# Designing a minibinder for the Stn1 N-terminal domain

The target is a CST complex subunit Stn1 N-terminal domain-containing protein from Phanerochaetaceae.

Target sequence: MSHNVNDFAQVVRIDALTTEHVSRKLRIVGRIRLYDAENALVCIADEQDTLLIDISLCLSGFRSFSWLREVNTPLMAIGYLERLDLPQHDDGDVPTLVLRALLIQEQRALDLNVWNRAIDAHKDAEPVSSAA

Starting binder sequence: MFREVLKAFEAAKNLSEKIRIVFKLIDKFGTDEEYRRIVVGDPFLVFIFSFAQLIKDFYKERGDRDAEKLRMLLNDFKHDLKVYLKSEQ

Backbone model:
Amino acid sequence: MSHNVNDFAQVVRIDALTTEHVSRKLRIVGRIRLYDAENALVCIADEQDTLLIDISLCLSGFRSFSWLREVNTPLMAIGYLERLDLPQHDDGDVPTLVLRALLIQEQRALDLNVWNRAIDAHKDAEPVSSAA
Amino acid sequence: MFREVLKAFEAAKNLSEKIRIVFKLIDKFGTDEEYRRIVVGDPFLVFIFSFAQLIKDFYKERGDRDAEKLRMLLNDFKHDLKVYLKSEQ
Repeated sequence: MSHNVNDFAQVVRIDALTTEHVSRKLRIVGRIRLYDAENALVCIADEQDTLLIDISLCLSGFRSFSWLREVNTPLMAIGYLERLDLPQHDDGDVPTLVLRALLIQEQRALDLNVWNRAIDAHKDAEPVSSAA
Repeated sequence: MFREVLKAFEAAKNLSEKIRIVFKLIDKFGTDEEYRRIVVGDPFLVFIFSFAQLIKDFYKERGDRDAEKLRMLLNDFKHDLKVYLKSEQ
């Protein structure tokens, strides 16, 4: 478990995220739905599926992220998936997942339909086991 | 074409050589119209080149000041190339 320094960021669609991805380094793409600057949170979406991105680690270094206010702008995020234990228990069917981002980048020219087809083609090849 | 890129990437001795390979790929995408058509017609290549652009932007902004994160990004890029080459036959 202490070998995460050289882990590859696994490419996962938002709709395929499960608790099995928790603690893994992921690379995820989505369109901006909402930016909560006060809490350093960005909600991204792919169709009806959404994911919260914690960008607090990305804000060091005084970068301007004005593009975060542009709804529907595609972004790519690389980070570790975390499970939030919220004080109010939900119905138990949907755990709250957040990606703690190491890096975010505007991907204005990216077509999510093309991106998703690329992920599906990648998945058809034998996935690399990260347990090894 | 990409097999040779992977070989060069694995043979590179330092971050500077790996970065130069990434810049060279992006430059070819921007200047070679036929190469660009091949890339944009393949969703997995679009995926790889979007990541290459991210690495270039990160390096232009941070330089060598964040070498550890740069190494992680370059390793992920190498992995993407390996996956692509396995899927292409």

Every complex described here is a computed model, and every binding outcome is a prediction rather than a measurement.

## Pro43Ala/Asp57Gly/Asp80Lys

Problem: The starting binder is the first working design, against which a variant is compared. How are the binder swaps Pro43Ala/Asp57Gly/Asp80Lys expected to affect binding?

Solution: They are expected to diminish it and are discarded. Positions 43 and 57 lie in the binder's helix 4, and 80 in helix 5. Neither design docks reliably, so contacts cannot explain the decline.

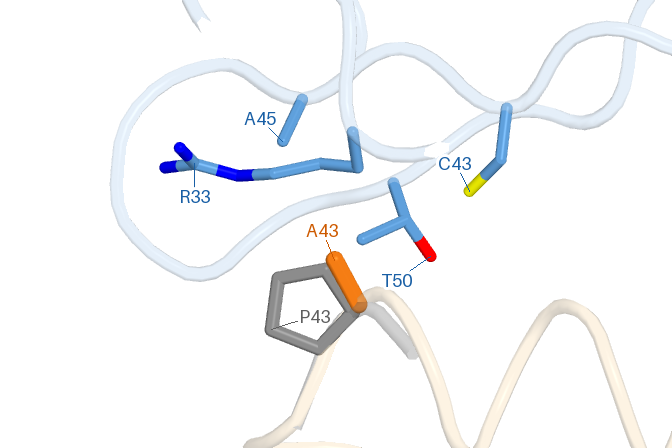
Pro43Ala near target Arg33, Cys43, Ala45 and Thr50, with the old binder overlaid on the new pose (old side chain gray, new orange, target residues blue). Each close-up shows one of several predicted models, with close polar atoms joined by dashes; a bond that most other predictions lack is treated as absent in the text.

## Val83Thr

Problem: Where does Val83Thr stand against the working design in predicted binding?

Solution: About level, so valine stays. Threonine adds a hydroxyl of similar bulk in helix 5, and the binder's placement remains uncertain.

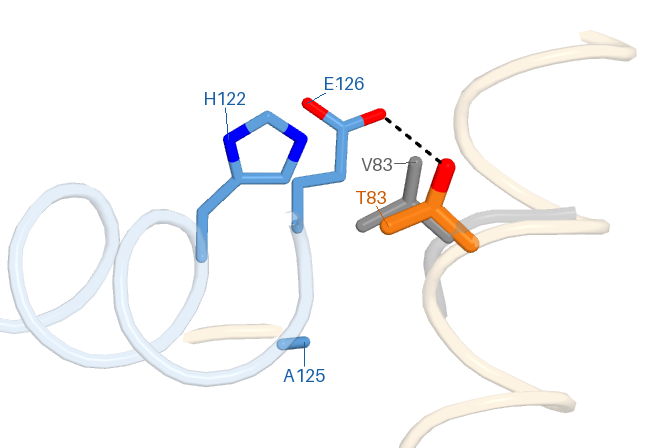
Val83Thr beside target His122, Ala125 and Glu126.

## Leu54Met

Problem: Is modeled binding better after Leu54Met?

Solution: No, it is essentially unchanged, and leucine stays. The previously unsettled binder does find a pose, with this helix 4 methionine against target Met76, Leu103, Gln105 and Gln107, but that brings no clear advantage.

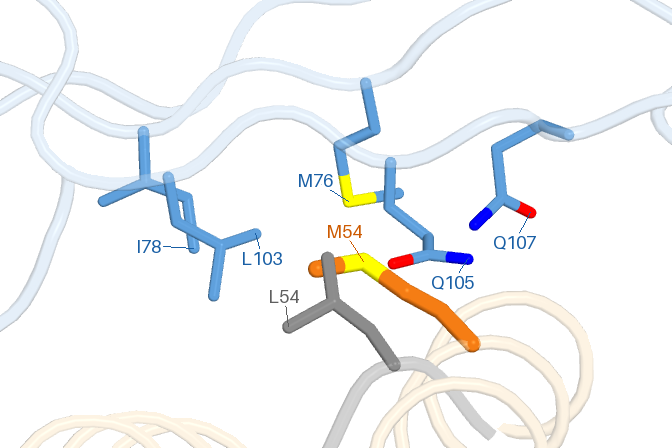
Leu54Met among target Met76, Ile78, Leu103, Gln105 and Gln107.

## Glu61Thr/Leu73Ala/Asp76Phe

Problem: How does predicted affinity change with Glu61Thr/Leu73Ala/Asp76Phe?

Solution: It falls, and the swaps are dropped. They remove two acids and shorten a leucine across helices 4 and 5. With no dependable pose before or after, the cause is unclear.

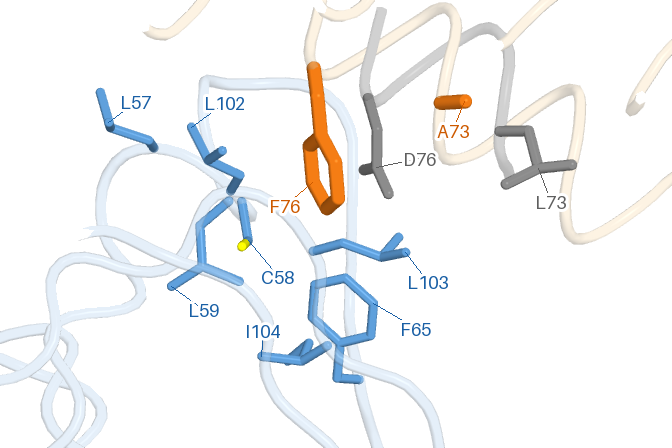
Asp76Phe and Leu73Ala near target Leu57, Phe65, Leu102 and Leu103, with the old binder overlaid on the new pose.

## Pro43Val

Problem: Does predicted binding drop with Pro43Val?

Solution: No, it climbs, and this variant becomes the working design. The binder now has a defined pose, with its helix 4 valine resting on Val114 and Ala118 of a target helix. A branched nonpolar side chain plausibly suits this small hydrophobic patch. Alanine did not settle the binder earlier, though other swaps accompanied it.

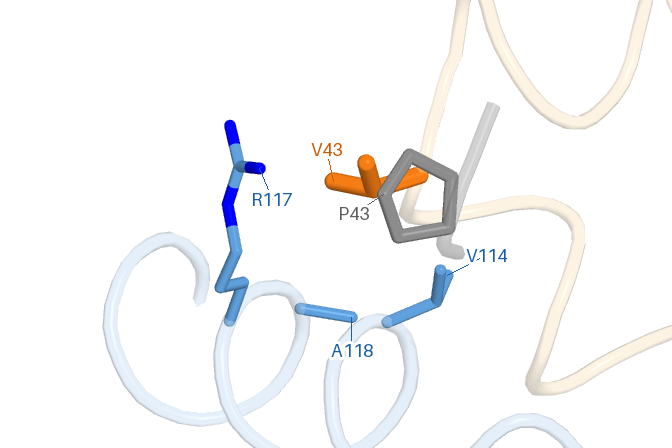
Pro43Val beside target Val114, Arg117 and Ala118.

## Phe44Lys

Problem: What is the expected effect of Phe44Lys on binding?

Solution: It is expected to enhance binding and is carried forward. The helix 4 phenylalanine touched target Ala121 and His122. Lysine keeps the Ala121 contact, while binder Val43 now also reaches target Arg117. Lysine may suit a partly exposed site, offering its carbon chain to the target and its charge to water.

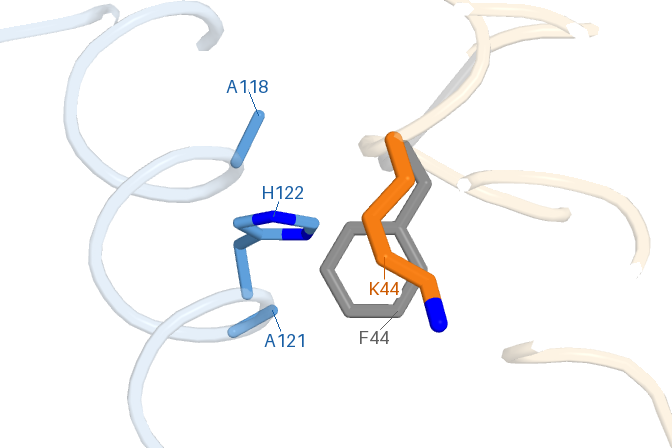
Phe44Lys beside target Ala118, Ala121 and His122.

## Tyr35Phe

Problem: Where does Tyr35Phe place relative to the working design in modeled binding?

Solution: Far behind, so tyrosine stays. This helix 3 residue only grazed target Ala109 and Leu110, and phenylalanine makes no lasting contact. Such marginal contacts do not explain why removing a hydroxyl costs so much.

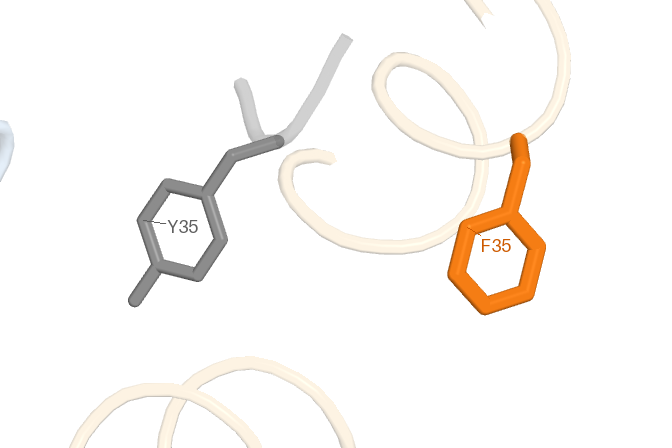
Tyr35Phe with the old binder overlaid on the new pose and no target residue close enough to draw.

## Phe51Met/Leu54Phe/Asn75Ala

Problem: Is predicted binding better after Phe51Met/Leu54Phe/Asn75Ala?

Solution: Yes, much better, and all three join the working design. In helix 4, Met51 keeps the contact with target Arg27 but gives up Ile78. Phe54 retains target Met76, Leu103 and Gln105, trading Ile78 for Ile104. In helix 5, Ala75 loses a faint touch on target Phe8.

Binder Asp32 and Tyr35 now lie against target Ala109, and binder Arg36 hydrogen-bonds to its backbone. Binder Glu61 stops packing against target Arg63, and binder Asp76 loses its salt bridge to target Lys25. Moving the aromatic ring one helical turn may fit the target's strands better, but no single swap can be credited.

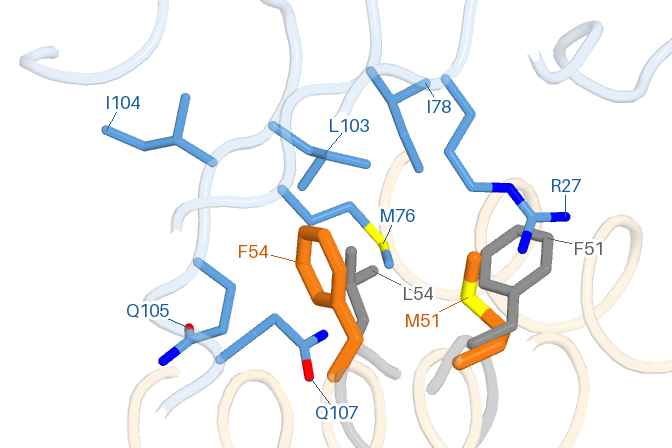
Leu54Phe and Phe51Met near target Arg27, Met76, Ile78, Leu103, Ile104 and Gln105.

## Asp32His/Phe54Met/Asp57Gln

Problem: What happens to predicted affinity with Asp32His/Phe54Met/Asp57Gln?

Solution: It falls sharply, and none is kept. Binder positions 32 and 57 still touch target Ala109 and Gln105, respectively, while Met54 exchanges target Ile104 for Ile78. Binder Arg36 loses its hydrogen bond to target Ala109, and binder Arg62 leaves target Arg63. Losing the rigid ring may matter, but two acids disappear with it.

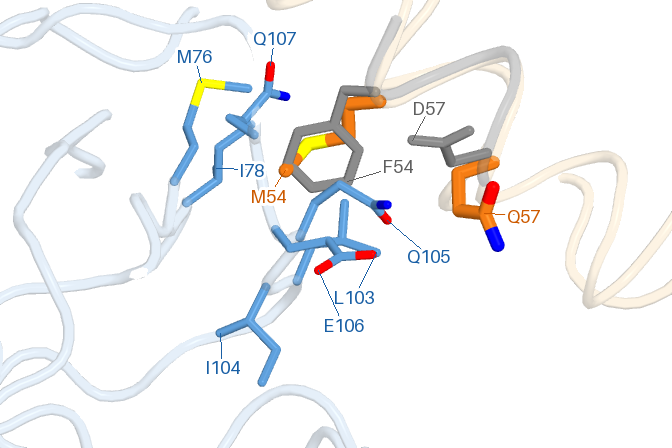
Phe54Met and Asp57Gln near target Met76, Ile78, Leu103, Ile104 and Gln105.

## Ser50Leu/Phe54Leu/Leu73Met

Problem: Does modeled binding drop with Ser50Leu/Phe54Leu/Leu73Met?

Solution: Yes, steeply, so the working design stands. Binder Ser50 made a backbone hydrogen bond with target Gln107, Phe54 covered the target's strands, and Leu73 met target Leu103. The variant has no reliable pose. Crowding at 50 or poorer filling at 54 could contribute, though neither is tested alone.

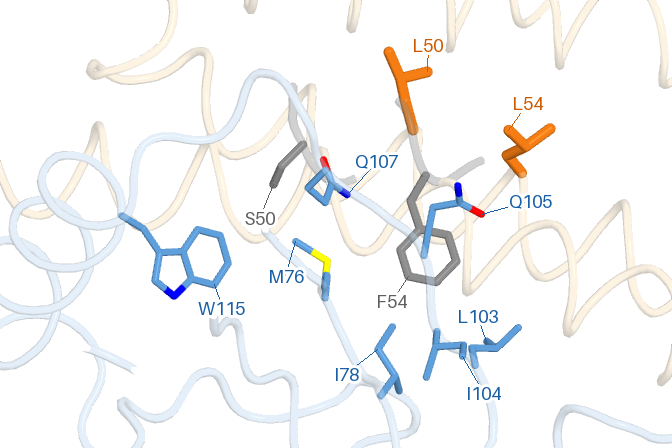
Phe54Leu and Ser50Leu near target Met76, Leu103, Gln107 and Trp115, with the variant overlaid on the earlier pose.

## Phe54Tyr/Arg62Lys/Met72Val

Problem: What effect is Phe54Tyr/Arg62Lys/Met72Val expected to have on binding?

Solution: It is expected to diminish binding greatly and is set aside. Tyr54 keeps the ring's contacts and adds a hydrogen bond to the target's Ile104 backbone. However, Lys62 leaves target Arg63 and merely brushes Gly61, while Val72 leaves target Leu102 and skims Lys25.

Binder Asp76 regains its salt bridge to target Lys25, but binder Arg36 and Ser50 lose their hydrogen bonds to target Ala109 and Gln107, and binder Asp57 parts from target Gln105. The new polar contacts apparently cannot offset these losses.

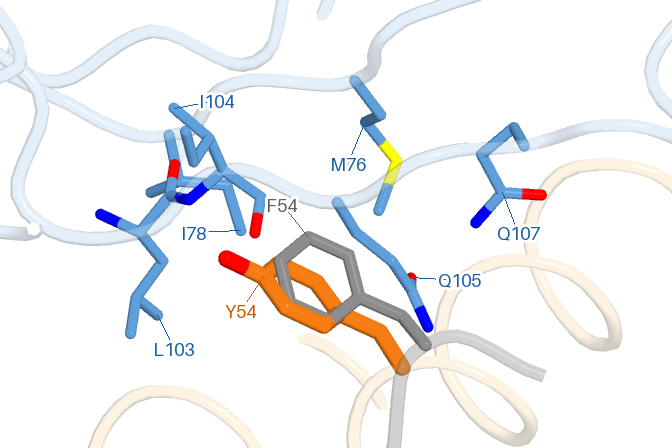
Phe54Tyr among target Met76, Leu103, Ile104 and Gln105.

## Glu61Pro/Met72Gly/Asp80Asn

Problem: Where does Glu61Pro/Met72Gly/Asp80Asn stand against the working design in predicted binding?

Solution: Far behind, and it is discarded. Binder Glu61 and Asp80 formed salt bridges with target Arg63 and Arg27, respectively, and binder Met72 rested on target Leu102. The variant no longer docks consistently. Proline and glycine may also destabilize helices 4 and 5, so the causes cannot be separated.

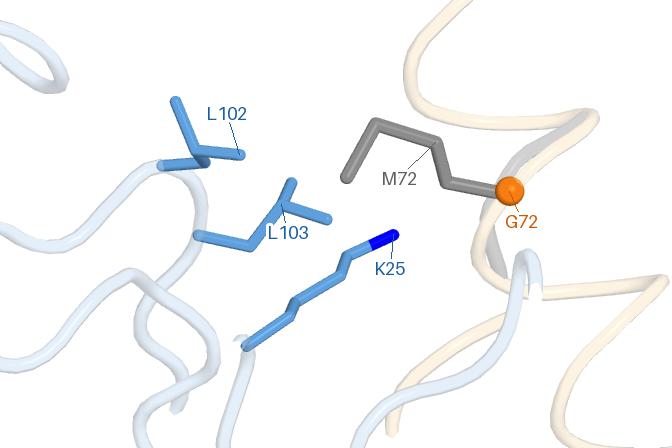
Met72Gly near target Lys25, Leu102 and Leu103, with the variant overlaid on the earlier pose.

## Phe54His

Problem: Is computed binding better after Phe54His?

Solution: No, it is worse, and phenylalanine stays. Histidine touches only target Gln105, giving up Met76, Leu103 and Ile104. This lone swap suggests that a smaller, polar ring covers the largely hydrophobic strand surface poorly.

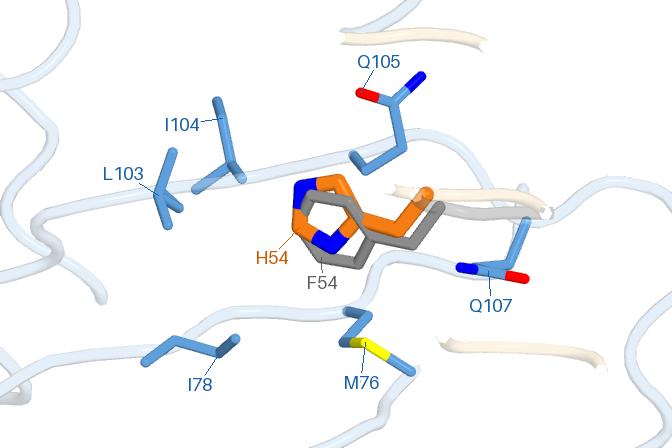
Phe54His among target Met76, Leu103, Ile104 and Gln105.

## Asp76Asn

Problem: How does predicted affinity respond to Asp76Asn?

Solution: It holds about steady, and aspartate stays. Both helix 5 residues touch target Phe8 and hydrogen-bond to the target's Ala9 backbone. The variant adds hydrogen bonds from binder Phe47's backbone and Ser50 to target Arg27, without clear benefit. The charge at 76 seems dispensable here.

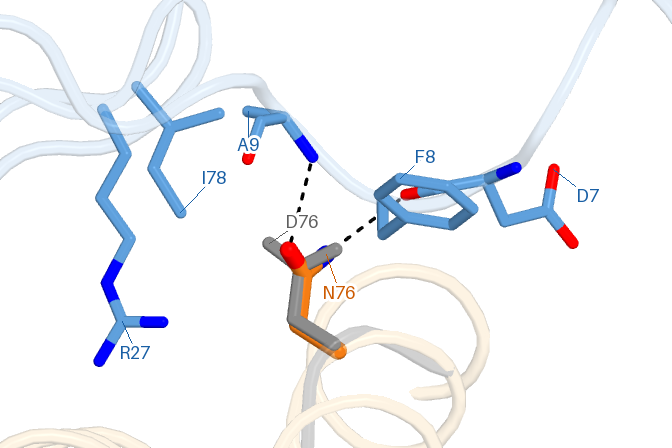
Asp76Asn beside target Phe8, Ala9 and Arg27.

## His79Pro

Problem: Does predicted binding drop with His79Pro?

Solution: Yes, severely, so histidine stays. It lay against target Phe8, whereas the variant has no settled pose. Proline lacks a backbone amide hydrogen and probably distorts helix 5, besides removing that contact.

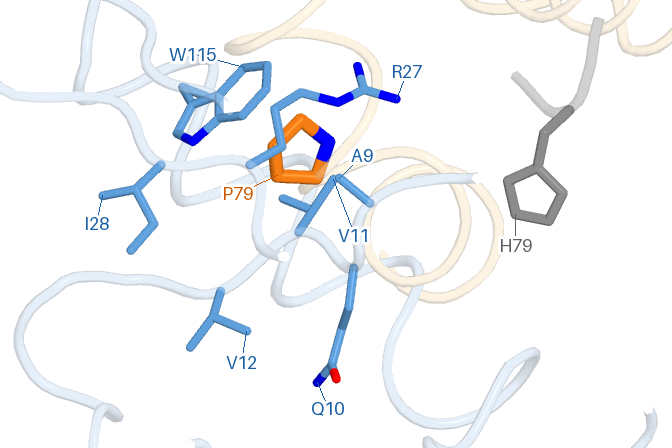
His79Pro near target Ala9, Val11, Arg27 and Trp115, with the variant overlaid on the earlier pose.

## Phe23Leu/Val39Thr/Val83Leu

Problem: What is the expected effect of Phe23Leu/Val39Thr/Val83Leu on binding?

Solution: The swaps are expected to enhance it and enter the working design. Position 23, in helix 2, has no stable target contact either way. Thr39 in helix 3 loosens valine's contact with target Val114, and Leu83 keeps the contact with target His122. Binder Asp76 gains a salt bridge to target Arg27. That bridge or leucine's longer reach may help, but the contacts single out no swap.

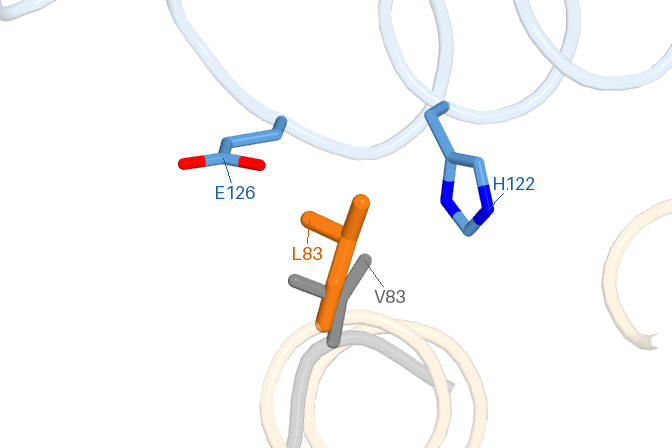
Val83Leu beside target His122 and Glu126.

## Tyr35Glu/Phe58Leu/Lys86Glu

Problem: Where does Tyr35Glu/Phe58Leu/Lys86Glu place relative to the working design in modeled binding?

Solution: Roughly level, so it is not adopted. Glu35 only grazes target Ala109, Leu58 keeps target Arg63 but loses Leu103, and Glu86 forfeits lysine's salt bridge with target Glu126. Binder Arg36's hydrogen bond to target Ala109 and binder Asp76's bridge to target Arg27 also vanish.

These losses may be balanced elsewhere: binder Phe47's backbone and Ser50 hydrogen-bond to target Arg27, while binder Glu61 packs against target Arg63 and binder Arg62 no longer crowds that like charge.

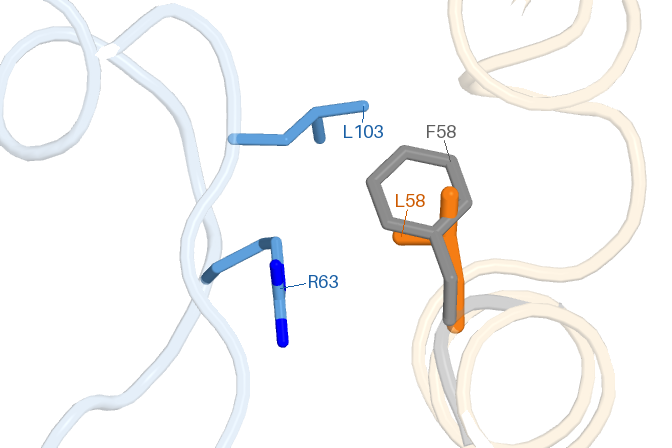
Phe58Leu beside target Arg63 and Leu103.

## Phe47Ser

Problem: Is predicted binding better after Phe47Ser?

Solution: No, it is much worse, and phenylalanine stays. The helix 4 ring nestled among target Val11, Trp115, Ala118, Ile119 and His122, whereas serine just brushes target Arg27 and Trp115. Binder Arg36 loses its hydrogen bonds to the target's Arg108 and Ala109 backbone, and binder Val43 leaves target Arg117. Binder Asp76 gains a bridge to target Lys25, but an emptied hydrophobic pocket likely outweighs it.

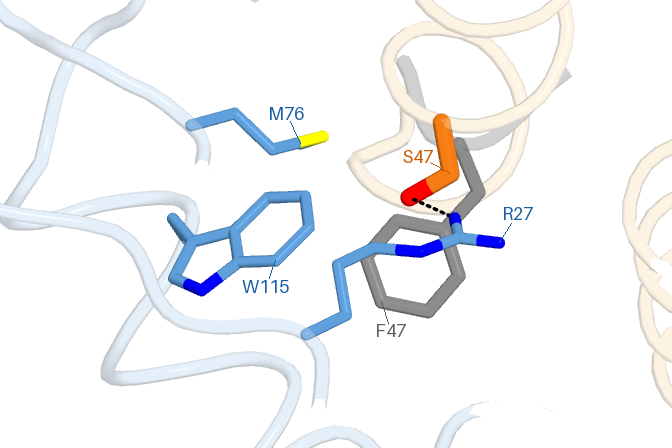
Phe47Ser near target Arg27, Met76 and Trp115, with the old binder overlaid on the new pose.

## The resulting design

The best design carries Phe23Leu/Val39Thr/Pro43Val/Phe44Lys/Phe51Met/Leu54Phe/Asn75Ala/Val83Leu. It is predicted to bind far better than the start, with a confidently modeled interface.

Final binder sequence: MFREVLKAFEAAKNLSEKIRIVLKLIDKFGTDEEYRRITVGDVKLVFIFSMAQFIKDFYKERGDRDAEKLRMLLADFKHDLKLYLKSEQ

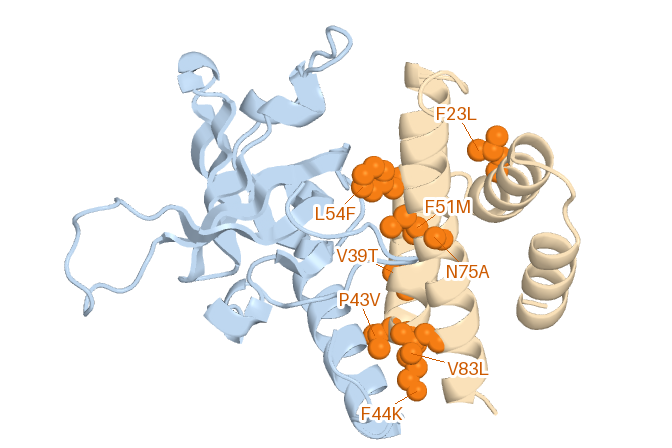
The final complex, with the target pale blue, the binder pale orange and side chains that differ from the start as orange spheres.

## What this target wants from a binder

The predictions favor hydrophobic anchors along binder helix 4: Phe47 in the pocket around target Trp115, Phe54 on target Met76 and Leu103, and Val43 against target Val114 and Ala118. Beside them, position 44 does better with lysine than phenylalanine.

Polar contacts surround these anchors, although their individual contributions are less certain. Binder Arg36 hydrogen-bonds to the target's Arg108 and Ala109 backbone. Binder Asp32 pairs with target Arg108, Glu61 with target Arg63, and Asp76 and Asp80 with target Arg27. Helix 5 also lays His79 on target Phe8, Met72 on target Leu102 and Leu73 on target Leu103.

The predictions argue against small or polar replacements at binder positions 47 and 54, proline at 79 and, for unexplained reasons, phenylalanine at 35. They favor keeping the helices and hydrophobic packing intact over adding an isolated hydrogen bond or salt bridge.